# Pairing a minibinder with a YhcH/YjgK/YiaL family protein

This site on a YhcH/YjgK/YiaL family protein from Mycoplasmatota poses a mixed chemical problem. A strand offers backbone hydrogen bonds, while charged side chains and hydrophobic patches lie close together around it. A binder must pay for the water it displaces from each polar group. Everything described here, structures and outcomes alike, comes from computational prediction and may not reflect real binding.

Target sequence: MIYDKLSNIHKYYGINKNLDRAIDWLKNNNYLKVDLGITKIDDDIFFKRIKCETLNDDNLLSEFHYQYADIHLYAGFQDDISYVANPELKSSNIVQEYNKKDDIVFYKNPAKEGRAPIKENTFALFMPFEAHAPRRNKKENEIEKIIMKIRW

Starting minibinder, 65 residues: MPEEPDKLLYVSEKYVRDPGGKIRRVEIYVYRRGDKEVYAAEDSDGFFLSTDSSELERAVRSLAQ

Backbone model:
Amino acid sequence: MIYDKLSNIHKYYGINKNLDRAIDWLKNNNYLKVDLGITKIDDDIFFKRIKCETLNDDNLLSEFHYQYADIHLYAGFQDDISYVANPELKSSNIVQEYNKKDDIVFYKNPAKEGRAPIKENTFALFMPFEAHAPRRNKKENEIEKIIMKIRW
Amino acid sequence: MPEEPDKLLYVSEKYVRDPGGKIRRVEIYVYRRGDKEVYAAEDSDGFFLSTDSSELERAVRSLAQ
């Protein structure tokens, strides 16, 4: 995973070809102008701009993806994302098996976690198989999120 | 997602746990079609439309009963 200032995203060229193209798009466009719902950039890259019901410590839900990486971006509300640095994924910790339509596995919350709060000028990149728990906010019952999805 | 709405007014997502313990990702839309507001809910198994928000709320709640 990568958590950094959005102004530093150019430092992450050379990891993945579709990430390079995503970085190019973010440098040349204002992602805050993306419409509600799904916006396709091309066959490998799309945005999802949605509102989400928030989770707290009692119902926090970890997930990971098989096919797409996530870039979580600031849309006016903080998502206090929890993650596990370098997780060793175990099948015994799967809460719900892979759903192909949603490209998602639900996974057990970690006993020890890192935090990646999404604020102005921040991003969090989660690659496939990197467990993270998004939608965490103690103040709001609903937040708006912008997620860039990148076929890895 | 509804095909070609006149104007998409609201998109939200929530997780609903059904009686069997399965987590469902439910997407909720409000959009304009002509002079009407349409309420929609979609999960992995189905899609529901109504012009009445109460009917939408009941449909979504029934996933968790």

The binder's first strand pairs with the target's backbone at Lys51 and Glu53, and its second and third strands reach neighbouring loops. Each design mutates the current lead and is judged against it.

## The second and third strands

The predicted outcome of Ile23Val/Glu42Lys/Asp43Trp is a gain in binding. On the second strand, Val23 keeps isoleucine's packing against target Leu61 and Phe106 and its backbone hydrogen bond to Gln96. On the third, both acids' contacts with target Lys101 vanish, and neither replacement touches the target consistently. The contacts do not explain the gain, but all three mutations carry forward as the current lead.

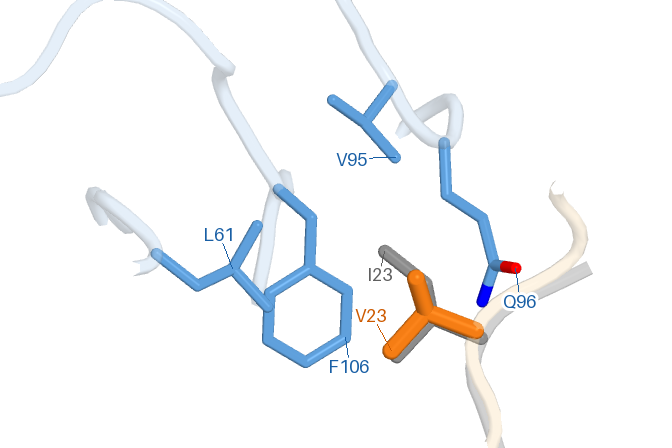
Ile23Val beside target Leu61, Val95, Gln96 and Phe106, with the old side chain gray, the new one orange and target residues blue. Dashes in these pictures mark polar contacts in a single prediction; the discussion ignores those that don't recur across predictions.

## Along the first strand

With Leu8Gln/Tyr10Leu, the verdict is a large predicted loss. Polar Gln8 gives up leucine's packing on target Leu36. Tyr10 lay against target Lys51 and hydrogen-bonded to Glu142, whereas Leu10 meets Ile50 instead. Binder Val11 also loses its backbone pairing with target Lys51, suggesting that the strand has slipped.

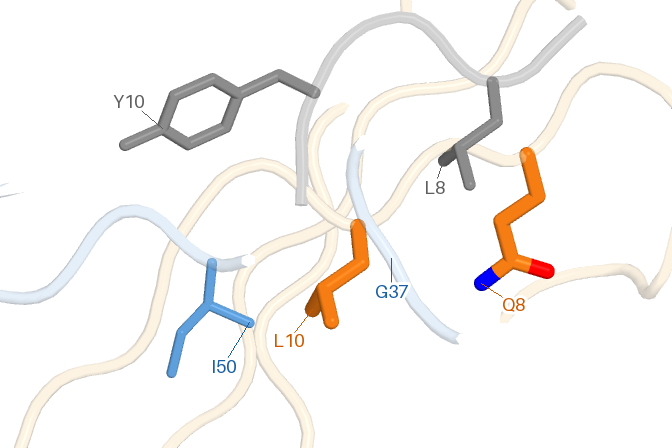
Tyr10Leu and Leu8Gln near target Gly37 and Ile50, with the old binder laid onto the new pose.

For this binder, Glu13Ile/Tyr15Leu is expected to hinder binding severely. In the lead, Glu13 forms salt bridges with target Lys48 and Arg135, while Tyr15 rests against Leu55, Leu61, Phe106 and Arg135 and hydrogen-bonds to Glu63. The variant cannot be placed reliably. Losing the charge, the ring or both could be responsible.

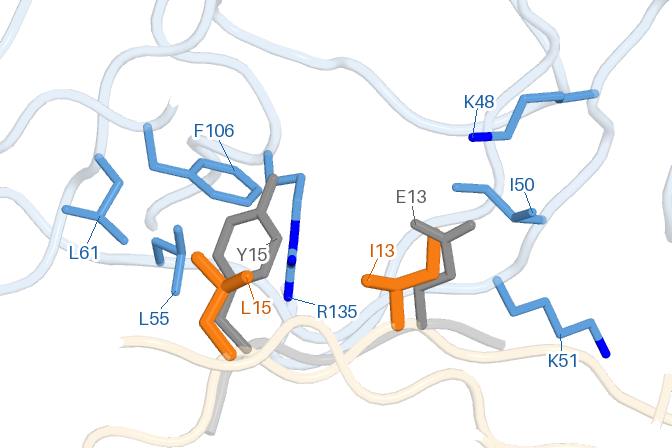
Glu13Ile and Tyr15Leu with target Lys48, Ile50, Lys51, Leu55, Leu61, Phe106 and Arg135.

The Leu9Tyr/Glu13Leu/Gly21Leu variant is predicted to be strongly detrimental. Again no trustworthy complex emerges. Binder Leu9 and Gly21 only grazed target Leu36 and Val95, respectively, so suspicion falls on the lost Glu13 salt bridges, although added bulk could also interfere.

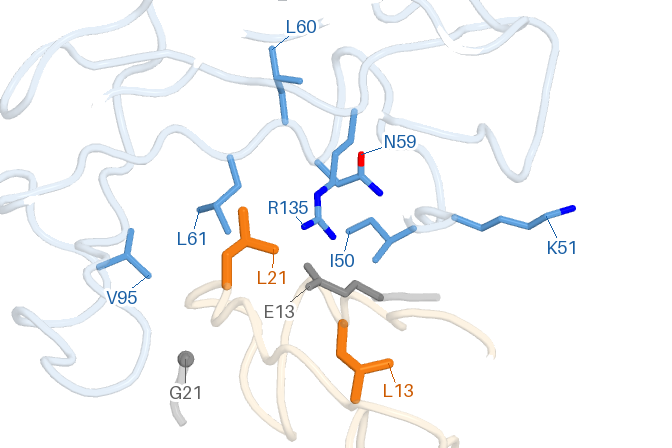
Glu13Leu and Gly21Leu laid onto the earlier pose, near target Ile50, Lys51, Leu61, Val95 and Arg135.

The computed outcome of Leu8Asp/Glu13Asp is a large loss of binding. Asp13 keeps both salt bridges, but this shorter residue loses the packing on target Ile50 and the backbone bond to Glu53. Asp8 abandons target Leu36. Preserving the charge at position 13 is therefore not enough here, though either mutation could be doing the damage.

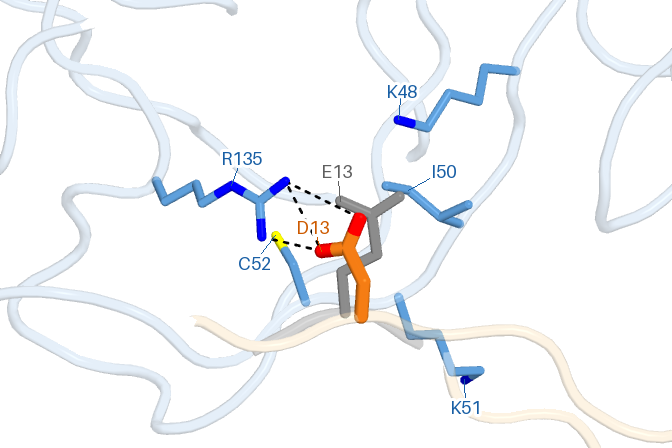
Glu13Asp among target Lys48, Ile50, Lys51, Cys52 and Arg135.

For Ser12Tyr/Arg17Lys, the verdict is a predicted loss. Ser12 touched only target Lys51, and tyrosine extends over Cys52, Glu53 and Glu142 too. Lys17 drops arginine's faint contact with the target's Asn59 loop, while binder Val23 loses its hold on target Gln96 and Phe106. Covering more surface in one place need not improve the whole interface.

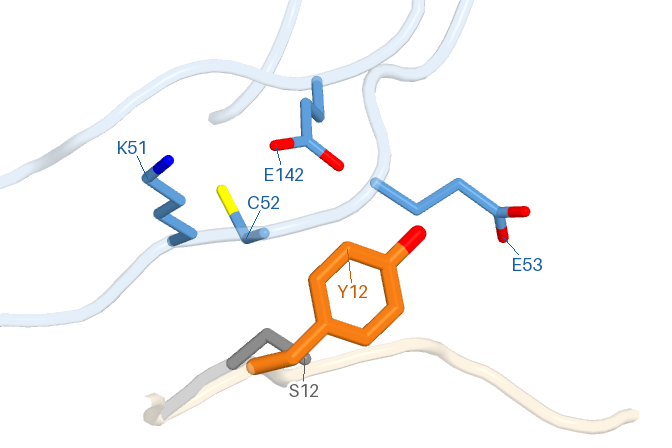
Ser12Tyr beside target Lys51, Cys52, Glu53 and Glu142.

Leu8Phe/Ser12Gly/Arg17His is expected to hinder binding greatly. The lead's Leu8 and Ser12 sit against target Leu36 and Lys51, respectively, with Arg17 skimming the Asn59 loop. The variant has no dependable placement. Glycine may loosen the pairing strand, but its effect cannot be separated from the others.

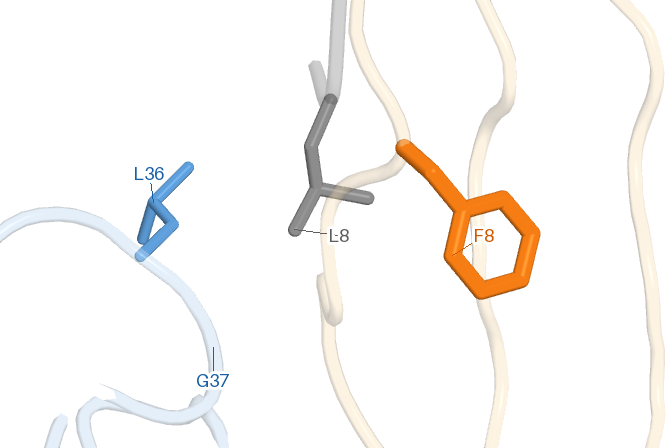
Leu8Phe laid onto the earlier pose, near target Leu36 and Gly37.

## The strand pair and its flanking loops

The Val11Asp/Val23Tyr/Ser44Glu variant is judged highly detrimental to predicted binding. Asp11 retains the backbone pairing but sets a charge against hydrophobic target Ile50, which is probably costly. Tyr23 adds contact with target Val95, and Glu44, in a binder loop, stays as peripheral as serine. Meanwhile, binder Glu13 loses its bridge to target Arg135, and Tyr15 loses Leu55 and Leu61.

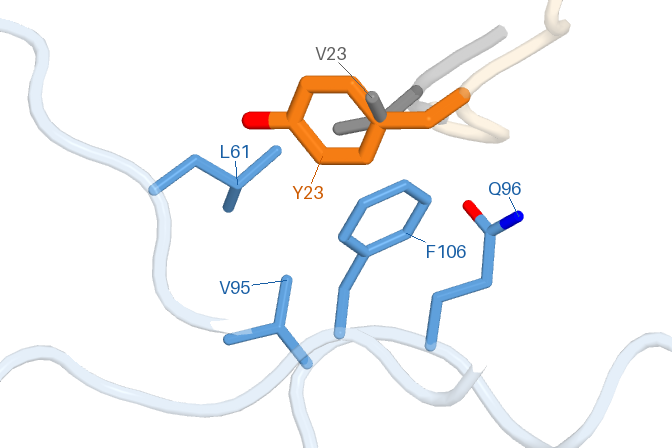
Val23Tyr among target Leu61, Val95, Gln96 and Phe106.

The expected outcome of Glu13Val/Lys14Thr/Gly21Ala is a steep loss of binding. It removes the Glu13 salt bridges and the one between binder Lys14 and target Glu53, and adds a methyl group near target Val95. Valine and threonine generally suit strands, yet no credible complex forms, perhaps because those charge pairs are gone.

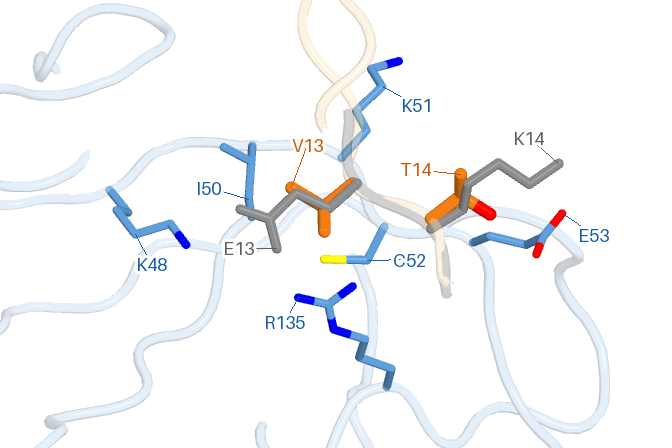
Glu13Val and Lys14Thr laid onto the earlier pose, near target Lys48, Ile50, Lys51, Cys52, Glu53 and Arg135.

For Leu9Phe/Val11Asp/Glu13Ala, the model returns a large loss. Phe9 enlarges a marginal residue near target Leu36, Asp11 replaces a hydrophobic partner of Ile50, and Ala13 cannot pair with Lys48 or Arg135. The binder's position becomes uncertain, as in every design so far with a nonpolar residue at 13.

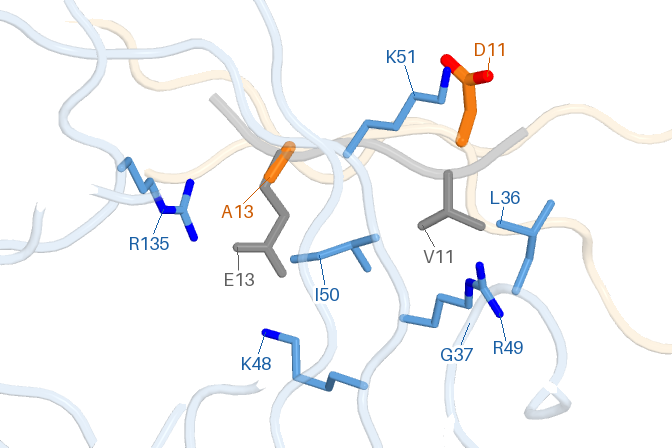
Glu13Ala and Val11Asp laid onto the earlier pose, near target Leu36, Gly37, Lys48, Ile50, Lys51 and Arg135.

## Side chains along the paired backbone

For this binder, Val11Ile/Tyr15Phe is predicted to help binding. Isoleucine's extra carbon extends the contact from target Ile50 to Leu36 and Gly37. Phe15 gives up the hydrogen bond to target Glu63 and the contact with Leu55, but keeps Leu61, Phe106 and Arg135 and gains a backbone bond to Glu53. Binder Val23 now pairs with the backbone of target Val95 in place of its Gln96 bond.

These additions apparently outweigh the loss of the salt bridges from binder Glu13 and Lys14 to target Lys48 and Glu53, respectively. Both mutations join the current lead.

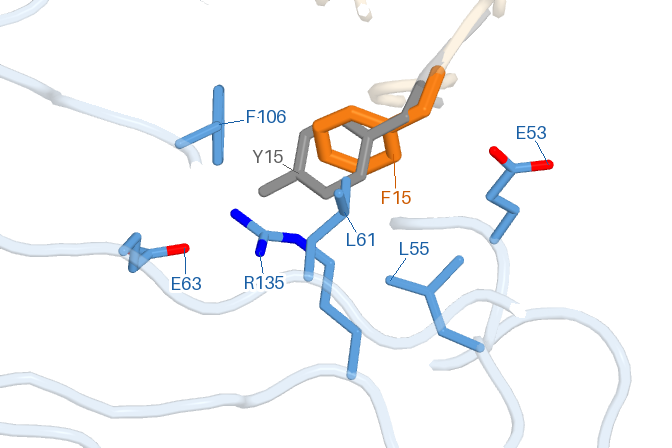
Tyr15Phe among target Glu53, Leu55, Leu61, Glu63, Phe106 and Arg135.

The Ile11Ala/Phe15Tyr variant is computed to be detrimental. Ala11 keeps its backbone pairing but no longer reaches target Leu36, Gly37 or Ile50. Tyr15 hydrogen-bonds to target Glu63 and Arg135, yet the backbone bonds from position 15 to Glu53 and from Val23 to target Val95 disappear. The new polar contacts seem insufficient compensation.

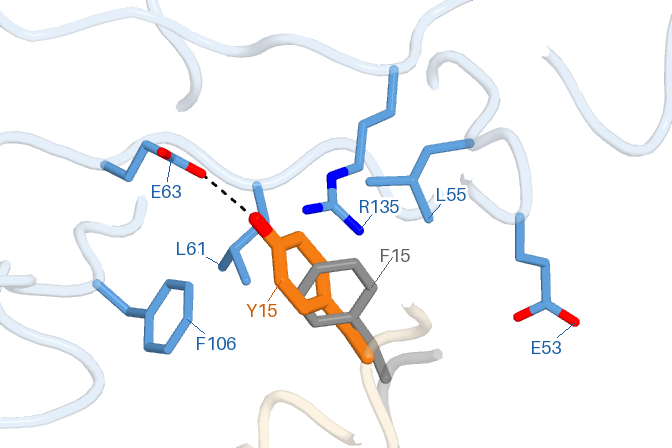
Phe15Tyr with target Glu53, Leu55, Leu61, Glu63, Phe106 and Arg135.

The modelled outcome of Ser12Tyr/Phe15Tyr is a loss of binding. Tyr12 again spreads across target Lys51, Cys52, Glu53 and Glu142. Tyr15 regains the target's Glu63, and the same two backbone bonds go missing even with Ile11 intact. This suggests that the hydroxyl at 15 favors a slightly different seating.

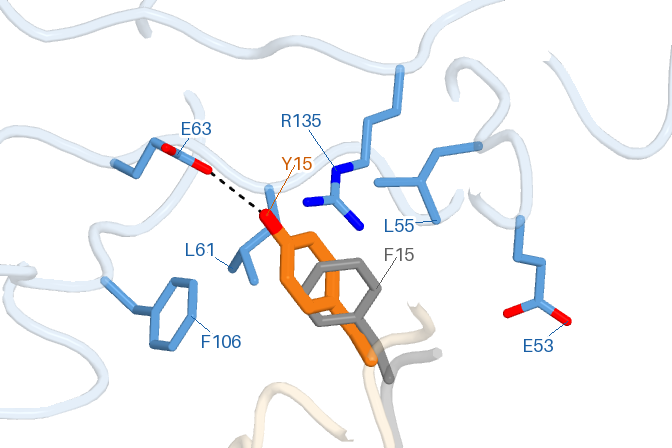
Phe15Tyr near target Glu53, Leu55, Leu61, Glu63, Phe106 and Arg135.

For Ile11Ala/Ser12Tyr/Phe15Tyr, the verdict is a predicted loss. Ala11 touches target Ile50 but misses Leu36 and Gly37, Tyr12 makes its broad contact, and Tyr15 again trades the Glu53 backbone bond for Glu63. The loss is of the same order as with either pair, consistent with a cost from the shared Phe15Tyr, though that mutation is never tested alone.

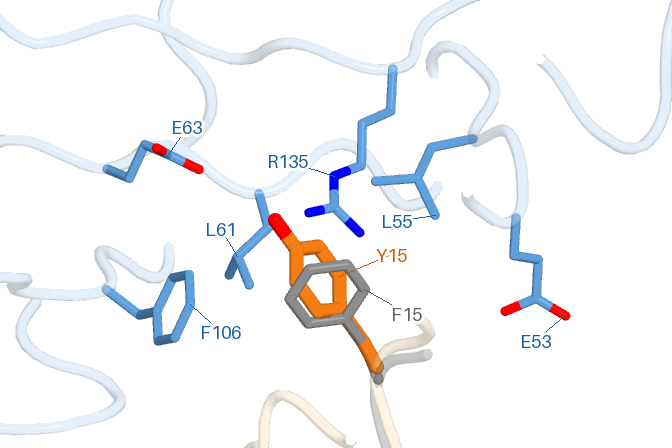
Phe15Tyr beside target Glu53, Leu55, Leu61, Glu63, Phe106 and Arg135.

## The edges of the interface

Ile11Ala/Phe15Tyr/Trp43Thr is expected to hinder binding sharply. Ala11 retains only target Leu36 among its packing partners, and Tyr15 bonds to neither Glu53 nor Glu63. The drop exceeds that of Ile11Ala/Phe15Tyr, implicating Trp43Thr. Neither residue at 43 steadily contacts the target, so tryptophan may act indirectly, perhaps by supporting the binder's fold.

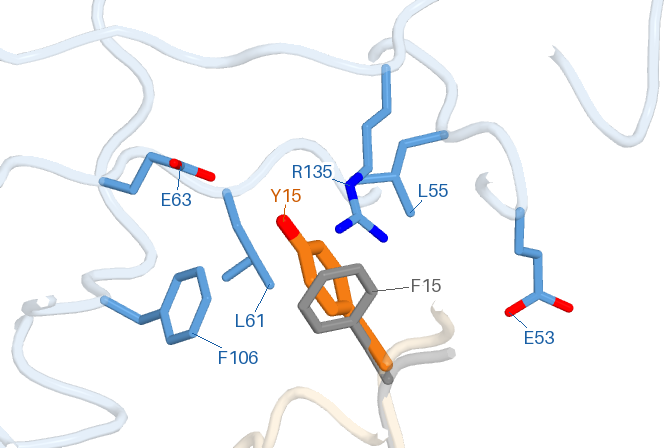
Phe15Tyr shown with target Glu53, Leu55, Leu61, Glu63, Phe106 and Arg135.

The Lys14Ile/Arg17Glu variant is predicted to be very detrimental. In the current lead, Lys14 only brushes target Glu53, and Arg17 hydrogen-bonds to the backbone of Asn59. The variant finds no reliable position. Removing two positive charges and adding a negative one may suit this edge poorly, given the target's acidic Glu53.

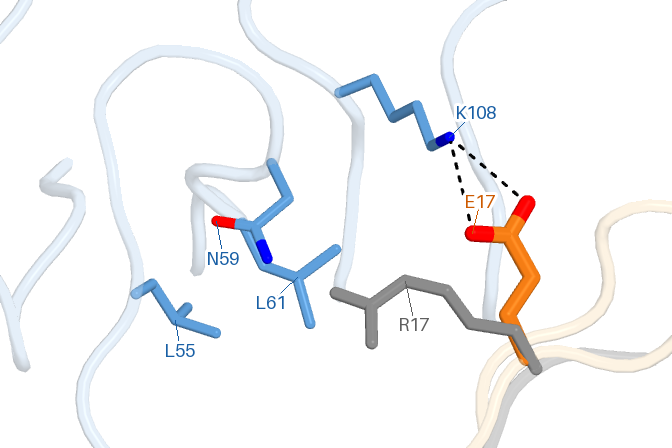
Arg17Glu near target Leu55, Asn59, Leu61 and Lys108.

## What the target asks of a binder

The best design carries Val11Ile/Tyr15Phe/Ile23Val/Glu42Lys/Asp43Trp. Its interface is modelled with confidence, and its predicted binding is far better than the starting design's.

Final sequence: MPEEPDKLLYISEKFVRDPGGKVRRVEIYVYRRGDKEVYAAKWSDGFFLSTDSSELERAVRSLAQ

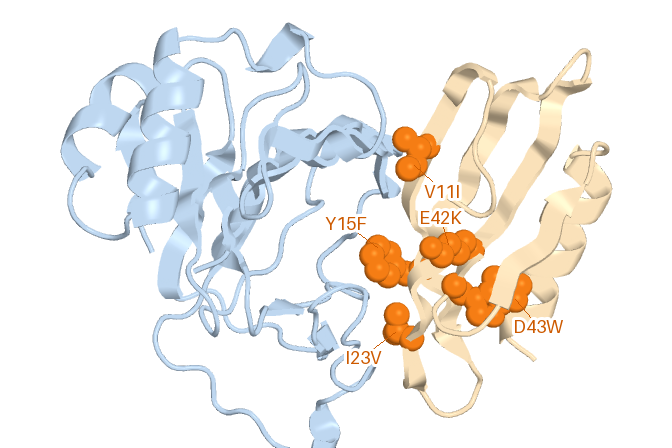
The final complex, with the target pale blue, the binder pale orange and side chains that differ from the start as orange spheres.

The predictions favor a strand paired with target Lys51 and Glu53 through binder positions 11, 13 and 15. Position 11 suits a branched hydrophobe such as isoleucine, reaching target Leu36 and Ile50. Position 13 suits glutamate, facing target Arg135, and position 15 suits phenylalanine, against Leu61 and Phe106.

Around this core, the favored design keeps Leu8 on target Leu36, Tyr10 bonded to Glu142, a small Ser12, Arg17 at the Asn59 loop and Val23 paired with Val95. Trp43 appears useful despite lacking steady contact.

The predictions disfavor designs with nonpolar residues or aspartate at 13, polar residues at 8, aspartate or alanine at 11, tyrosine at 12, or an acid at 17. Because these mutations all came in combinations, each warning is an inference.